# Reshaping an antibody interface on a Bacteroides DUF4248 protein

The surface this antibody Fv covers is made of helices and their adjoining loops, with hydrophobic side chains, exposed backbone and a few charges. It belongs to a DUF4248 domain-containing protein from Bacteroides, possibly shown here as a single domain.

Target: MITTTEEPAFLIRSYGKGELAALYLPHLHPRSALASFNDWIGRFPGLGTALQQAGLAANARRYTPAQVKLIVGALGEP

Starting binder: VH: QVQLQQSGPELVRPGASVKMSCKASGYRVDSGFDHWVKQRPGQALEWIGMINGLFGITTLNQKFRGKATLNVDKSSNTAYMQLSSLTSEDSAVYYCARVEYGRTYWGQGTTLTVSS VL: DIQMTQSPASLSASVGETVTITCRASENVKDNLTWYQQKQGKSPQLLVYNTDNLGEGVPSRFSGSGSGTQFSLKINSLQPEDFGGYFCQHSDDSGVTFGGGTKLEVK

Backbone model:
């Protein structure tokens, strides 16, 4: 089946952590994409702290829309 | 085009305070992370801290706690840094910078001279 | 706190030579190492991020390498515009650390 080449615009909404990682790193295996994405967040000064202050729990599996805004503000849109 | 325009040079006496500005264009100060950096003549860069304008979250280098205060003003799209209790050790060029993944944008620097 | 030790502190070289500047981190930073150029009286300019990725518009005569605690910036066939200051940088959630810098001067 041939799919179209149209790509949807990135929307600010809640995302699963793996879901968002795959948007930034679409050519990596899902586990590798998530690991690399977490590493990018950890390298950015103040981003991890800002996410915590915006309510991100240590065991969270998703980002809220506010947390996605912080990530996009640091890393740019995927 | 992302650009950061810093306020002009300052000559102040010891014990005073100074407030420097960094006016942004091409991005919003309430959308990401803005940094401040100190450089004394002939010396290395020294990170002062950063502010996220969306939530007003700041992180300061411990060396600058009590010395530097960071703020943003959304209406003028400008980041500010205030330095207090100035001494000659505060004489330096101060840069603001916008940090994104794989890109950085720097202001032109503000020279502060603290003279007795 | 991670310390960045940069060497040499100064270096003299001629146009056309190849030079290497090094940066040592006090702990393993994986590939999380950035290089900047700063000419006299100017703000810094990004050269290399994540050890070996050239910044936008940076000439290919610049290259970065290394991993863990040992990193290098290599400048092949120096041009007149390459003389100036160079420094490495590391960052994490707690902050930003700069190396002490290397002054590259014309011989």
């Amino acid at each position: 089946m041939i799919t179209t080449t149209e790509e949807p615009a990135f929307l600010i909404r809640s995302y699963g952590k793996g879901e968002l990682a795959a948007l930034y790193l679409p050519h990596l295996h899902p586990r590798s994409a998530l690991a690399s994405f977490n590493d990018w967040i950890g390298r950015f000064p103040g981003l991890g702290t800002a996410l915590q202050q915006a309510g991100l729990a240590a065991n969270a599996r998703r980002y809220t829309p506010a947390q996605v805004k912080l990530i996009v503000g640091a890393l740019g849109e995927p | 085009q992302v650009q950061l325009q810093q306020s002009g040079p300052e000559l102040v006496r010891p014990g005073a305070s100074v407030k420097m500005s960094c006016k942004a264009s091409g991005y919003r100060v309430d959308s990401g992370f803005d940094h401040w950096v100190k450089q004394r003549p002939g010396q290395a860069l020294e990170w002062i801290g950063m502010i996220n304008g969306l939530f007003g979250i700041t992180t300061l280098n411990q060396k600058f706690r009590g010395k530097a205060t960071l703020n943003v003003d959304k209406s003028s799209n400008t980041a500010y840094m205030q330095l207090s209790s100035l001494t000659s050790e505060d004489s330096a060029v101060y840069y603001c910078a916008r940090v994104e993944y794989g890109r950085t944008y720097w202001g032109q620097g503000t020279t502060l001279t603290v003279s007795s | 706190d991670i310390q960045m030790t940069q060497s040499p502190a100064s270096l003299s070289a001629s146009v056309g030579e190849t030079v290497t500047i090094t940066c040592r981190a006090s702990e393993n930073v994986k590939d999380n190492l950035t290089w900047y150029q700063q000419k006299q009286g100017k703000s810094p300019q990004l050269l290399v991020y994540n050890t070996d990725n050239l910044g936008e518009g940076v000439p290919s005569r610049f290259s970065g390498s290394g991993s863990g605690t040992q990193f290098s910036l290599k400048i092949n066939s120096l041009q007149p515009e390459d003389f100036g200051g160079y420094f490495c940088q590391h960052s994490d959630d707690s902050g930003v650390t700069f190396g002490g810098g290397t002054k590259l001067e014309v011989k």

H: and L: mark the binder's heavy and light chains, and target residues have no prefix. Numbering runs sequentially along each chain. Every structure and outcome here comes from computation, not from an assay.

## Design 1

The binder with H:M50Q, H:I57L and L:N32Y is predicted to underperform the starting design. In CDR-H2, H:M50 rests against G46, whereas glutamine only grazes the P45–G46 loop. H:L57 reaches A50 but loses isoleucine's contact with Q53, and L:Y32 lies against R43 as asparagine does. Thinner CDR-H2 packing may explain the decline.

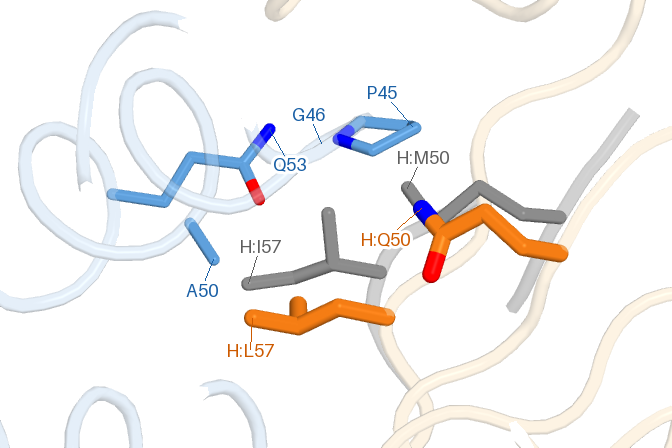
H:I57L and H:M50Q near P45, G46, A50 and Q53, with old side chains gray, new ones orange and target residues blue. In every panel, a dashed line is a polar contact in that particular model; the discussion ignores those that don't recur across predictions.

## Design 2

Edited by H:F55D and H:Y101N, the starting binder is expected to bind about as strongly. Aspartate gives up the ring's packing on A54 and L70. In CDR-H3, asparagine loses tyrosine's contacts with W40, A74 and L75, while its backbone hydrogen-bonds to G73. The contacts do not explain why these losses cost so little. The starting design stays.

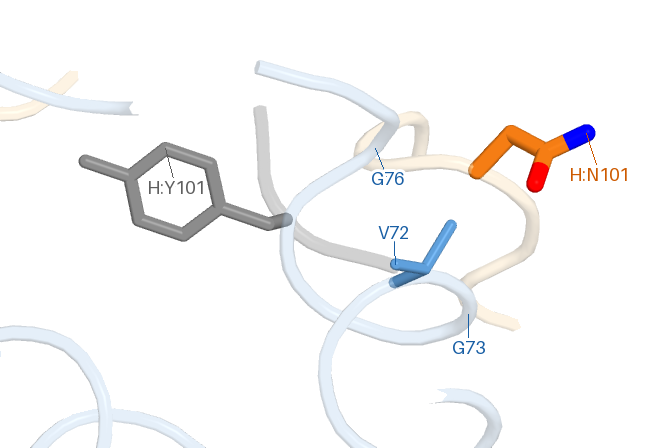
H:Y101N near V72, G73 and G76, with the old binder laid onto the new pose.

## Design 3

Swapped into the starting design, H:S31K and H:V99Y leave predicted binding about the same. Like the serine in CDR-H1, H:K31 only brushes the target, and H:Y99 meets F44 just as valine does. The added bulk finds no new packing partner, and neither replacement is kept.

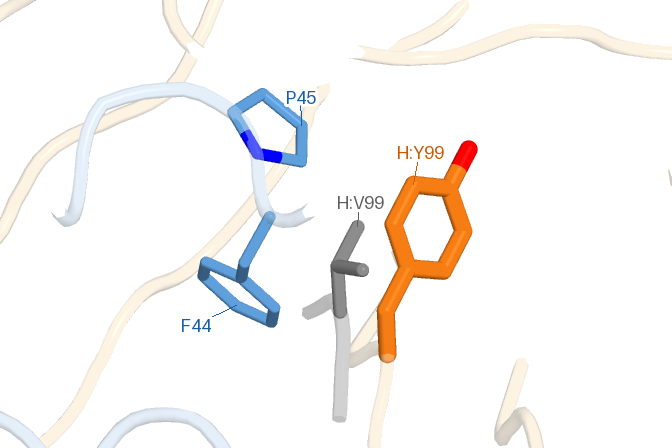
H:V99Y beside F44 and P45.

## Design 4

The complex bearing H:I57F, H:Y101M and L:D92S is likely tighter than the starting one. H:F57 covers A50 and Q53, offering a broader face than isoleucine. H:M101 still touches W40 but lacks tyrosine's hydrogen bonds. L:S92 skims the G42–G46 stretch as aspartate does, with the charge removed, and H:N52 gains contact with L70. No replacement can be credited alone, and all three carry forward in the best design so far.

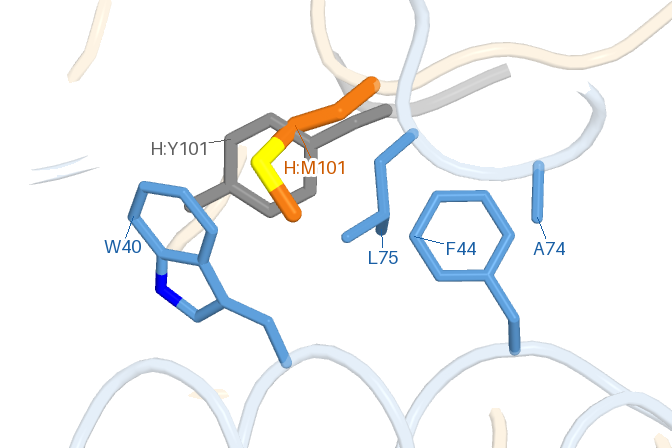
H:Y101M near W40, F44, A74 and L75.

## Design 5

The binder with H:F33L and L:G95L falls far short of Design 4 in predicted binding. H:F33, in CDR-H1, spans the hydrophobic patch of L47, A50, L70 and A74, while leucine reaches only G46. L:L95 makes no lasting contact where glycine grazes P45. H:N52 and H:F55 also leave L70, suggesting that the ring supports its neighbors' packing.

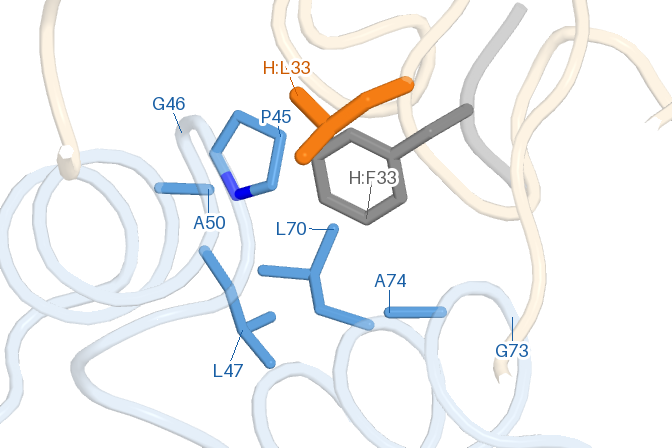
H:F33L among P45, G46, L47, A50, L70 and A74.

## Design 6

If Design 4 receives H:F33L, H:N52Q and L:S91D, it is expected to bind much less strongly. Leucine again fails to cover the patch, this time touching F44. H:Q52 meets A50 instead of L70. In CDR-L3, L:D91 stays on P45 but loses serine's hydrogen bond to the R43 backbone. The recurrence of H:F33L casts suspicion on it, though it is never tested alone.

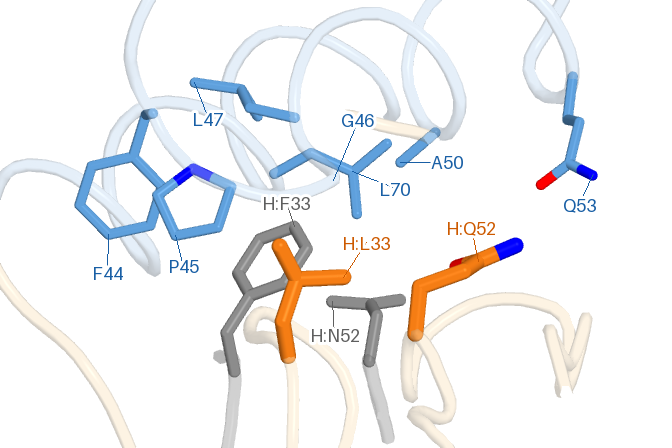
H:F33L and H:N52Q near F44, L47, A50 and L70.

## Design 7

Introduced into Design 4, H:L54A and L:D31Y sharply impair predicted binding. H:A54 touches L70 in place of leucine's K69. In CDR-L1, tyrosine can lie against R43 but cannot reproduce aspartate's salt bridge, and L:N32 loses R43 too. A new salt bridge between H:D30 and K69 apparently does not compensate, so Design 4 stays.

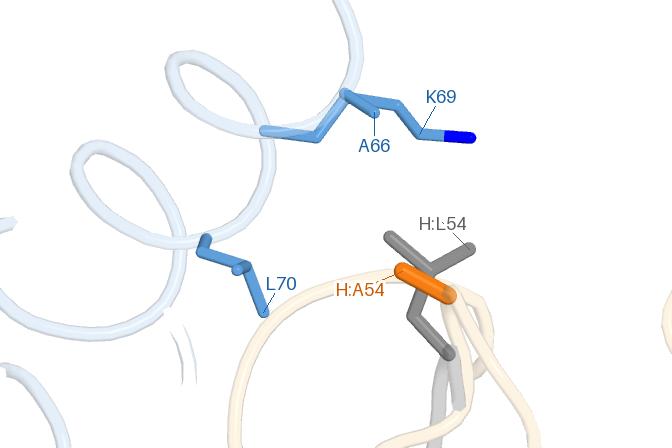
H:L54A near A66, K69 and L70.

## Design 8

The complex bearing H:G53T and H:M101N is likely tighter than that of Design 4. Neither glycine nor threonine at H:53 holds a contact, so any effect there is probably indirect. H:N101 trades methionine's packing on W40 for hydrogen bonds to the G73 and E77 backbones, a plausible fit for a small polar residue at a helix end. H:D30 and H:S31 also engage K69. Both replacements carry forward.

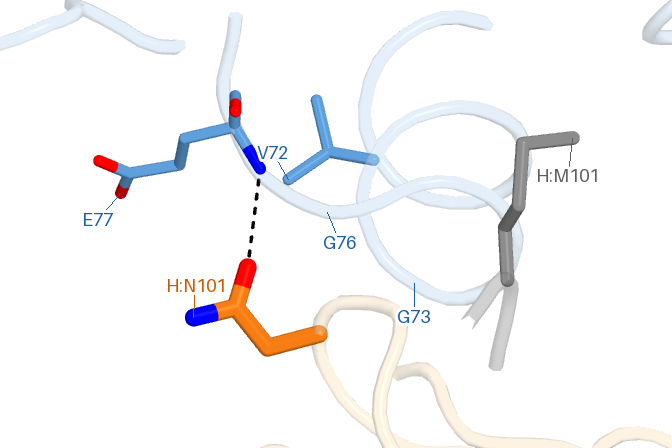
H:M101N near V72, G73, G76 and E77, with the old binder laid onto the new pose.

## Design 9

The binder with H:N52T and H:V99T is predicted to outbind Design 8. Each threonine keeps its predecessor's partners: L70 for H:52, and F44 and A74 for H:99. Nearby, H:F33 regains L47, H:H35 reaches F44 and H:T59 meets G46, although H:L54 loses its packing. These compact side chains may let the surrounding residues settle closer. This becomes the best design so far.

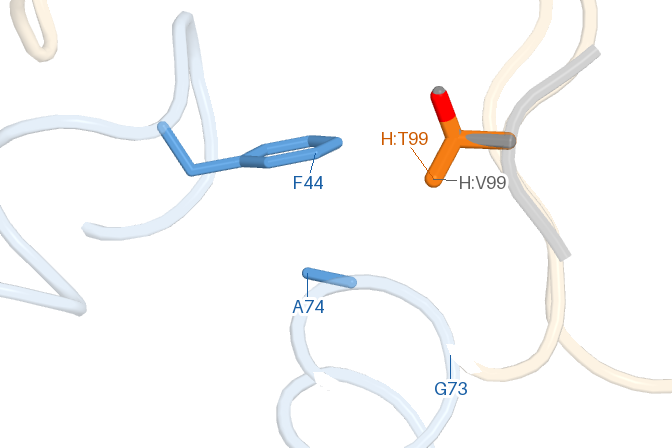
H:V99T beside F44, G73 and A74.

## Design 10

Given H:S31N and L:S91Y, Design 9 is expected to bind less strongly. H:N31 preserves serine's hydrogen bond to the K69 backbone and adds contact with G73. L:Y91 spreads over R43, F44 and P45 but gives up serine's bond to the R43 backbone. L:D93 also loses a bond to G46, so the ring may disturb how CDR-L3 sits on the target loop.

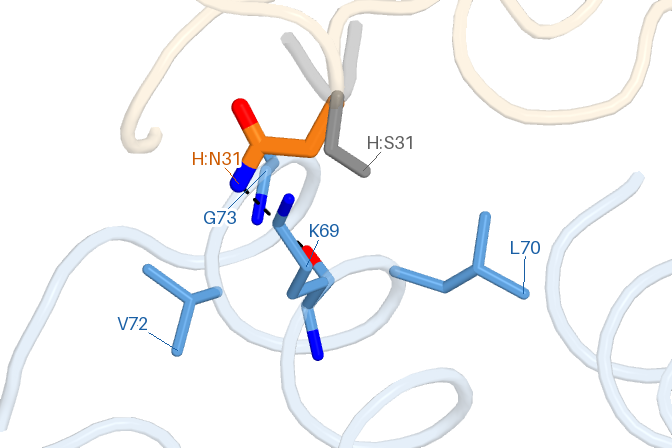
H:S31N near K69, L70, V72 and G73.

## Design 11

Swapped into Design 9, H:F55L, H:T99R and L:S91G impair predicted binding. H:L55 touches A54 instead of the ring's A66 and L70, and L:G91 has no hydroxyl to offer the R43 backbone. H:R99 retains threonine's partners and adds a bond to the A74 backbone, but H:F33 and H:H35 both lose F44. Arginine may displace more useful contacts than it creates.

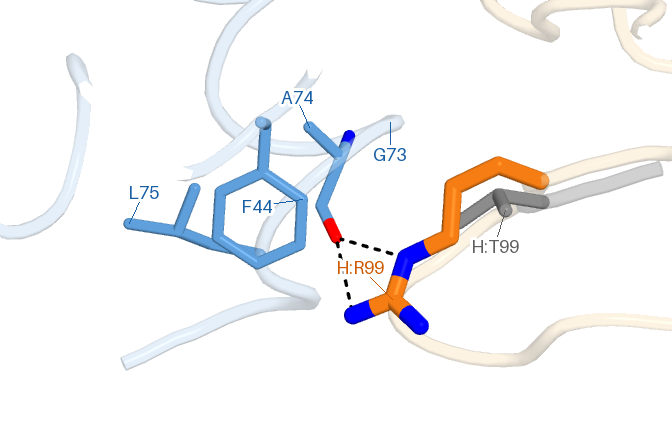
H:T99R near F44, G73, A74 and L75.

## Design 12

The complex bearing H:L54H and H:T99I is likely looser than that of Design 9. Histidine rests on K69, which leucine now only brushes. Isoleucine keeps F44 but loses A74, while H:H35 and H:T59 shed their contacts with F44 and G46. A more hydrophobic side chain at H:99 does not necessarily pack better.

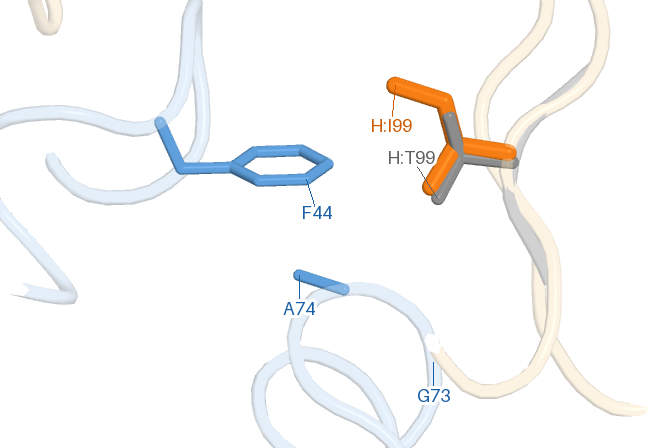
H:T99I beside F44, G73 and A74.

## Design 13

The binder with H:N101S and L:D93W is predicted to underperform Design 9. Serine bonds through its backbone to G73 and A74 but loses E77. In CDR-L3, L:D93 hydrogen-bonds to the backbone from G46 through T49, where a helix begins and exposed NH groups suit a carboxylate. Tryptophan keeps main-chain bonds and packs against G42, G48 and Q52, but cannot cap the helix this way, a likely cause of the decline.

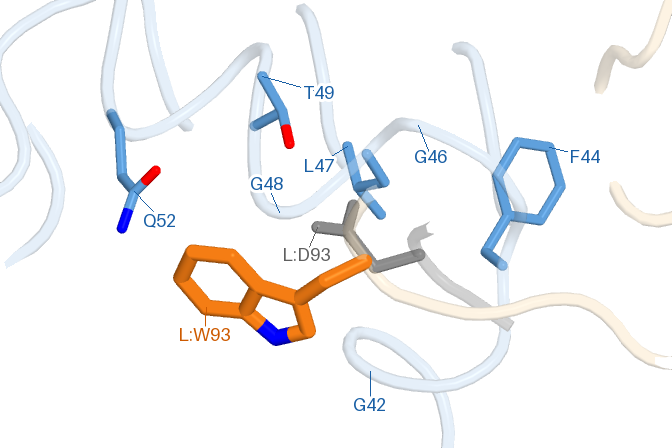
L:D93W near G42, G46, L47, G48, T49 and Q52.

## Design 14

Edited by H:F57L and H:N101R, Design 9 is expected to bind less strongly. Leucine retains A50 and Q53 but misses the ring's contact with A54. Arginine exchanges asparagine's bond to the E77 backbone for a salt bridge with that residue. Surface salt bridges compete with water, and this one may not repay the losses.

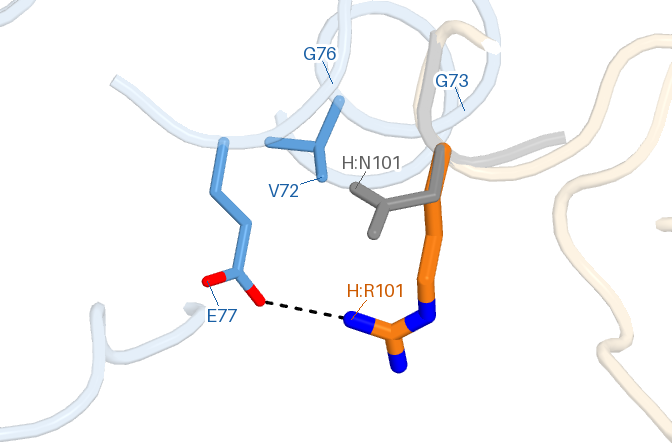
H:N101R near V72, G73, G76 and E77.

## Design 15

Placed in Design 9, H:F33Y and H:F57H reduce predicted binding. Tyrosine keeps most of phenylalanine's packing and bonds to the L70 backbone, but loses L47. H:H57 hydrogen-bonds to Q53 while leaving A50 and A54. Both replacements bring polar atoms to largely nonpolar patches, where the new bonds seem not to offset the lost packing.

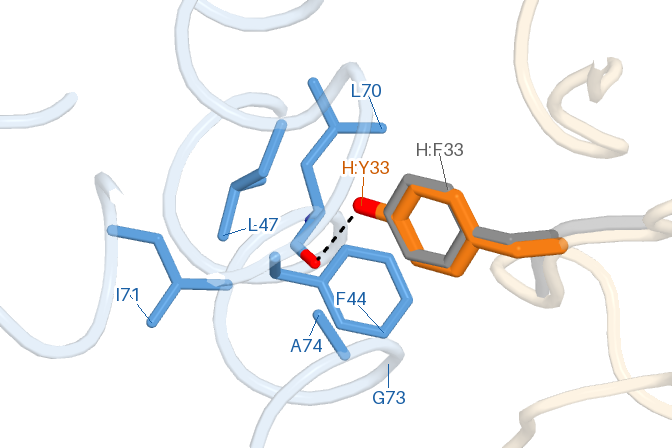
H:F33Y among F44, L47, L70, G73 and A74.

## Design 16

The complex bearing H:S31A and H:G102H is likely looser than that of Design 9. Alanine touches L70 but lacks the hydroxyl that bonds to the K69 backbone. H:H102 packs against L75, and its backbone bond moves from glycine's partner, G73, to A74. H:F33 loses L70 and G73, suggesting a shift in how the heavy chain sits on this helix.

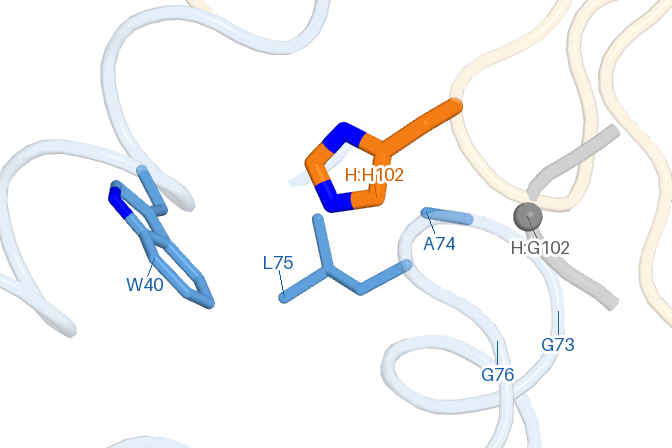
H:G102H near W40, G73, A74, L75 and G76.

## What the predictions favor

Design 9 is the best overall, with a confidently modelled interface and much stronger predicted binding than the start. It carries H:N52T, H:G53T, H:I57F, H:V99T, H:Y101N and L:D92S.

Final binder: VH: QVQLQQSGPELVRPGASVKMSCKASGYRVDSGFDHWVKQRPGQALEWIGMITTLFGFTTLNQKFRGKATLNVDKSSNTAYMQLSSLTSEDSAVYYCARTENGRTYWGQGTTLTVSS VL: DIQMTQSPASLSASVGETVTITCRASENVKDNLTWYQQKQGKSPQLLVYNTDNLGEGVPSRFSGSGSGTQFSLKINSLQPEDFGGYFCQHSSDSGVTFGGGTKLEVK

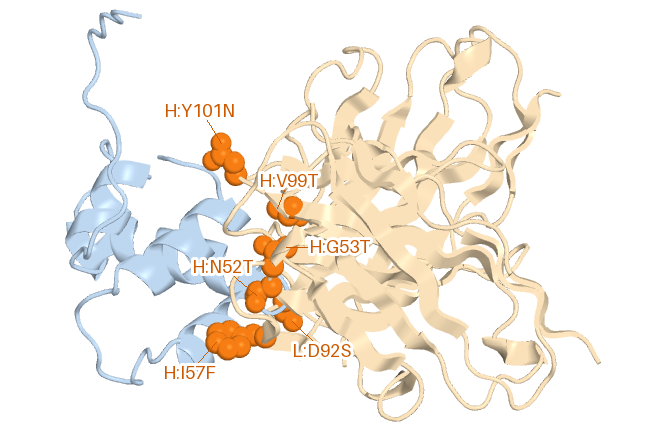
The final complex, with the target pale blue, the binder pale orange and side chains that differ from the start as orange spheres.

Because the replacements come in groups, preferences at single positions are inferences. On the heavy chain, the predictions favor phenylalanine at H:33 over F44, L47, L70 and A74, and at H:57 over A50, Q53 and A54. H:F55 adds packing on A66 and L70, though its importance is less clear. Compact polar residues suit the positions around them: threonine at H:52 and H:99, serine at H:31 and asparagine at H:101, beside H:G102.

On the light chain, they favor aspartate at L:31 to pair with R43, serine at L:91 for the R43 backbone, and aspartate at L:93 to cap the G46–T49 turn.

Avoid shrinking the rings at H:33 and H:57 or making them polar, and avoid trading the light chain's salt bridge and hydrogen bonds for aromatic bulk. A new contact is a poor reason to accept a replacement if the neighboring residues lose theirs.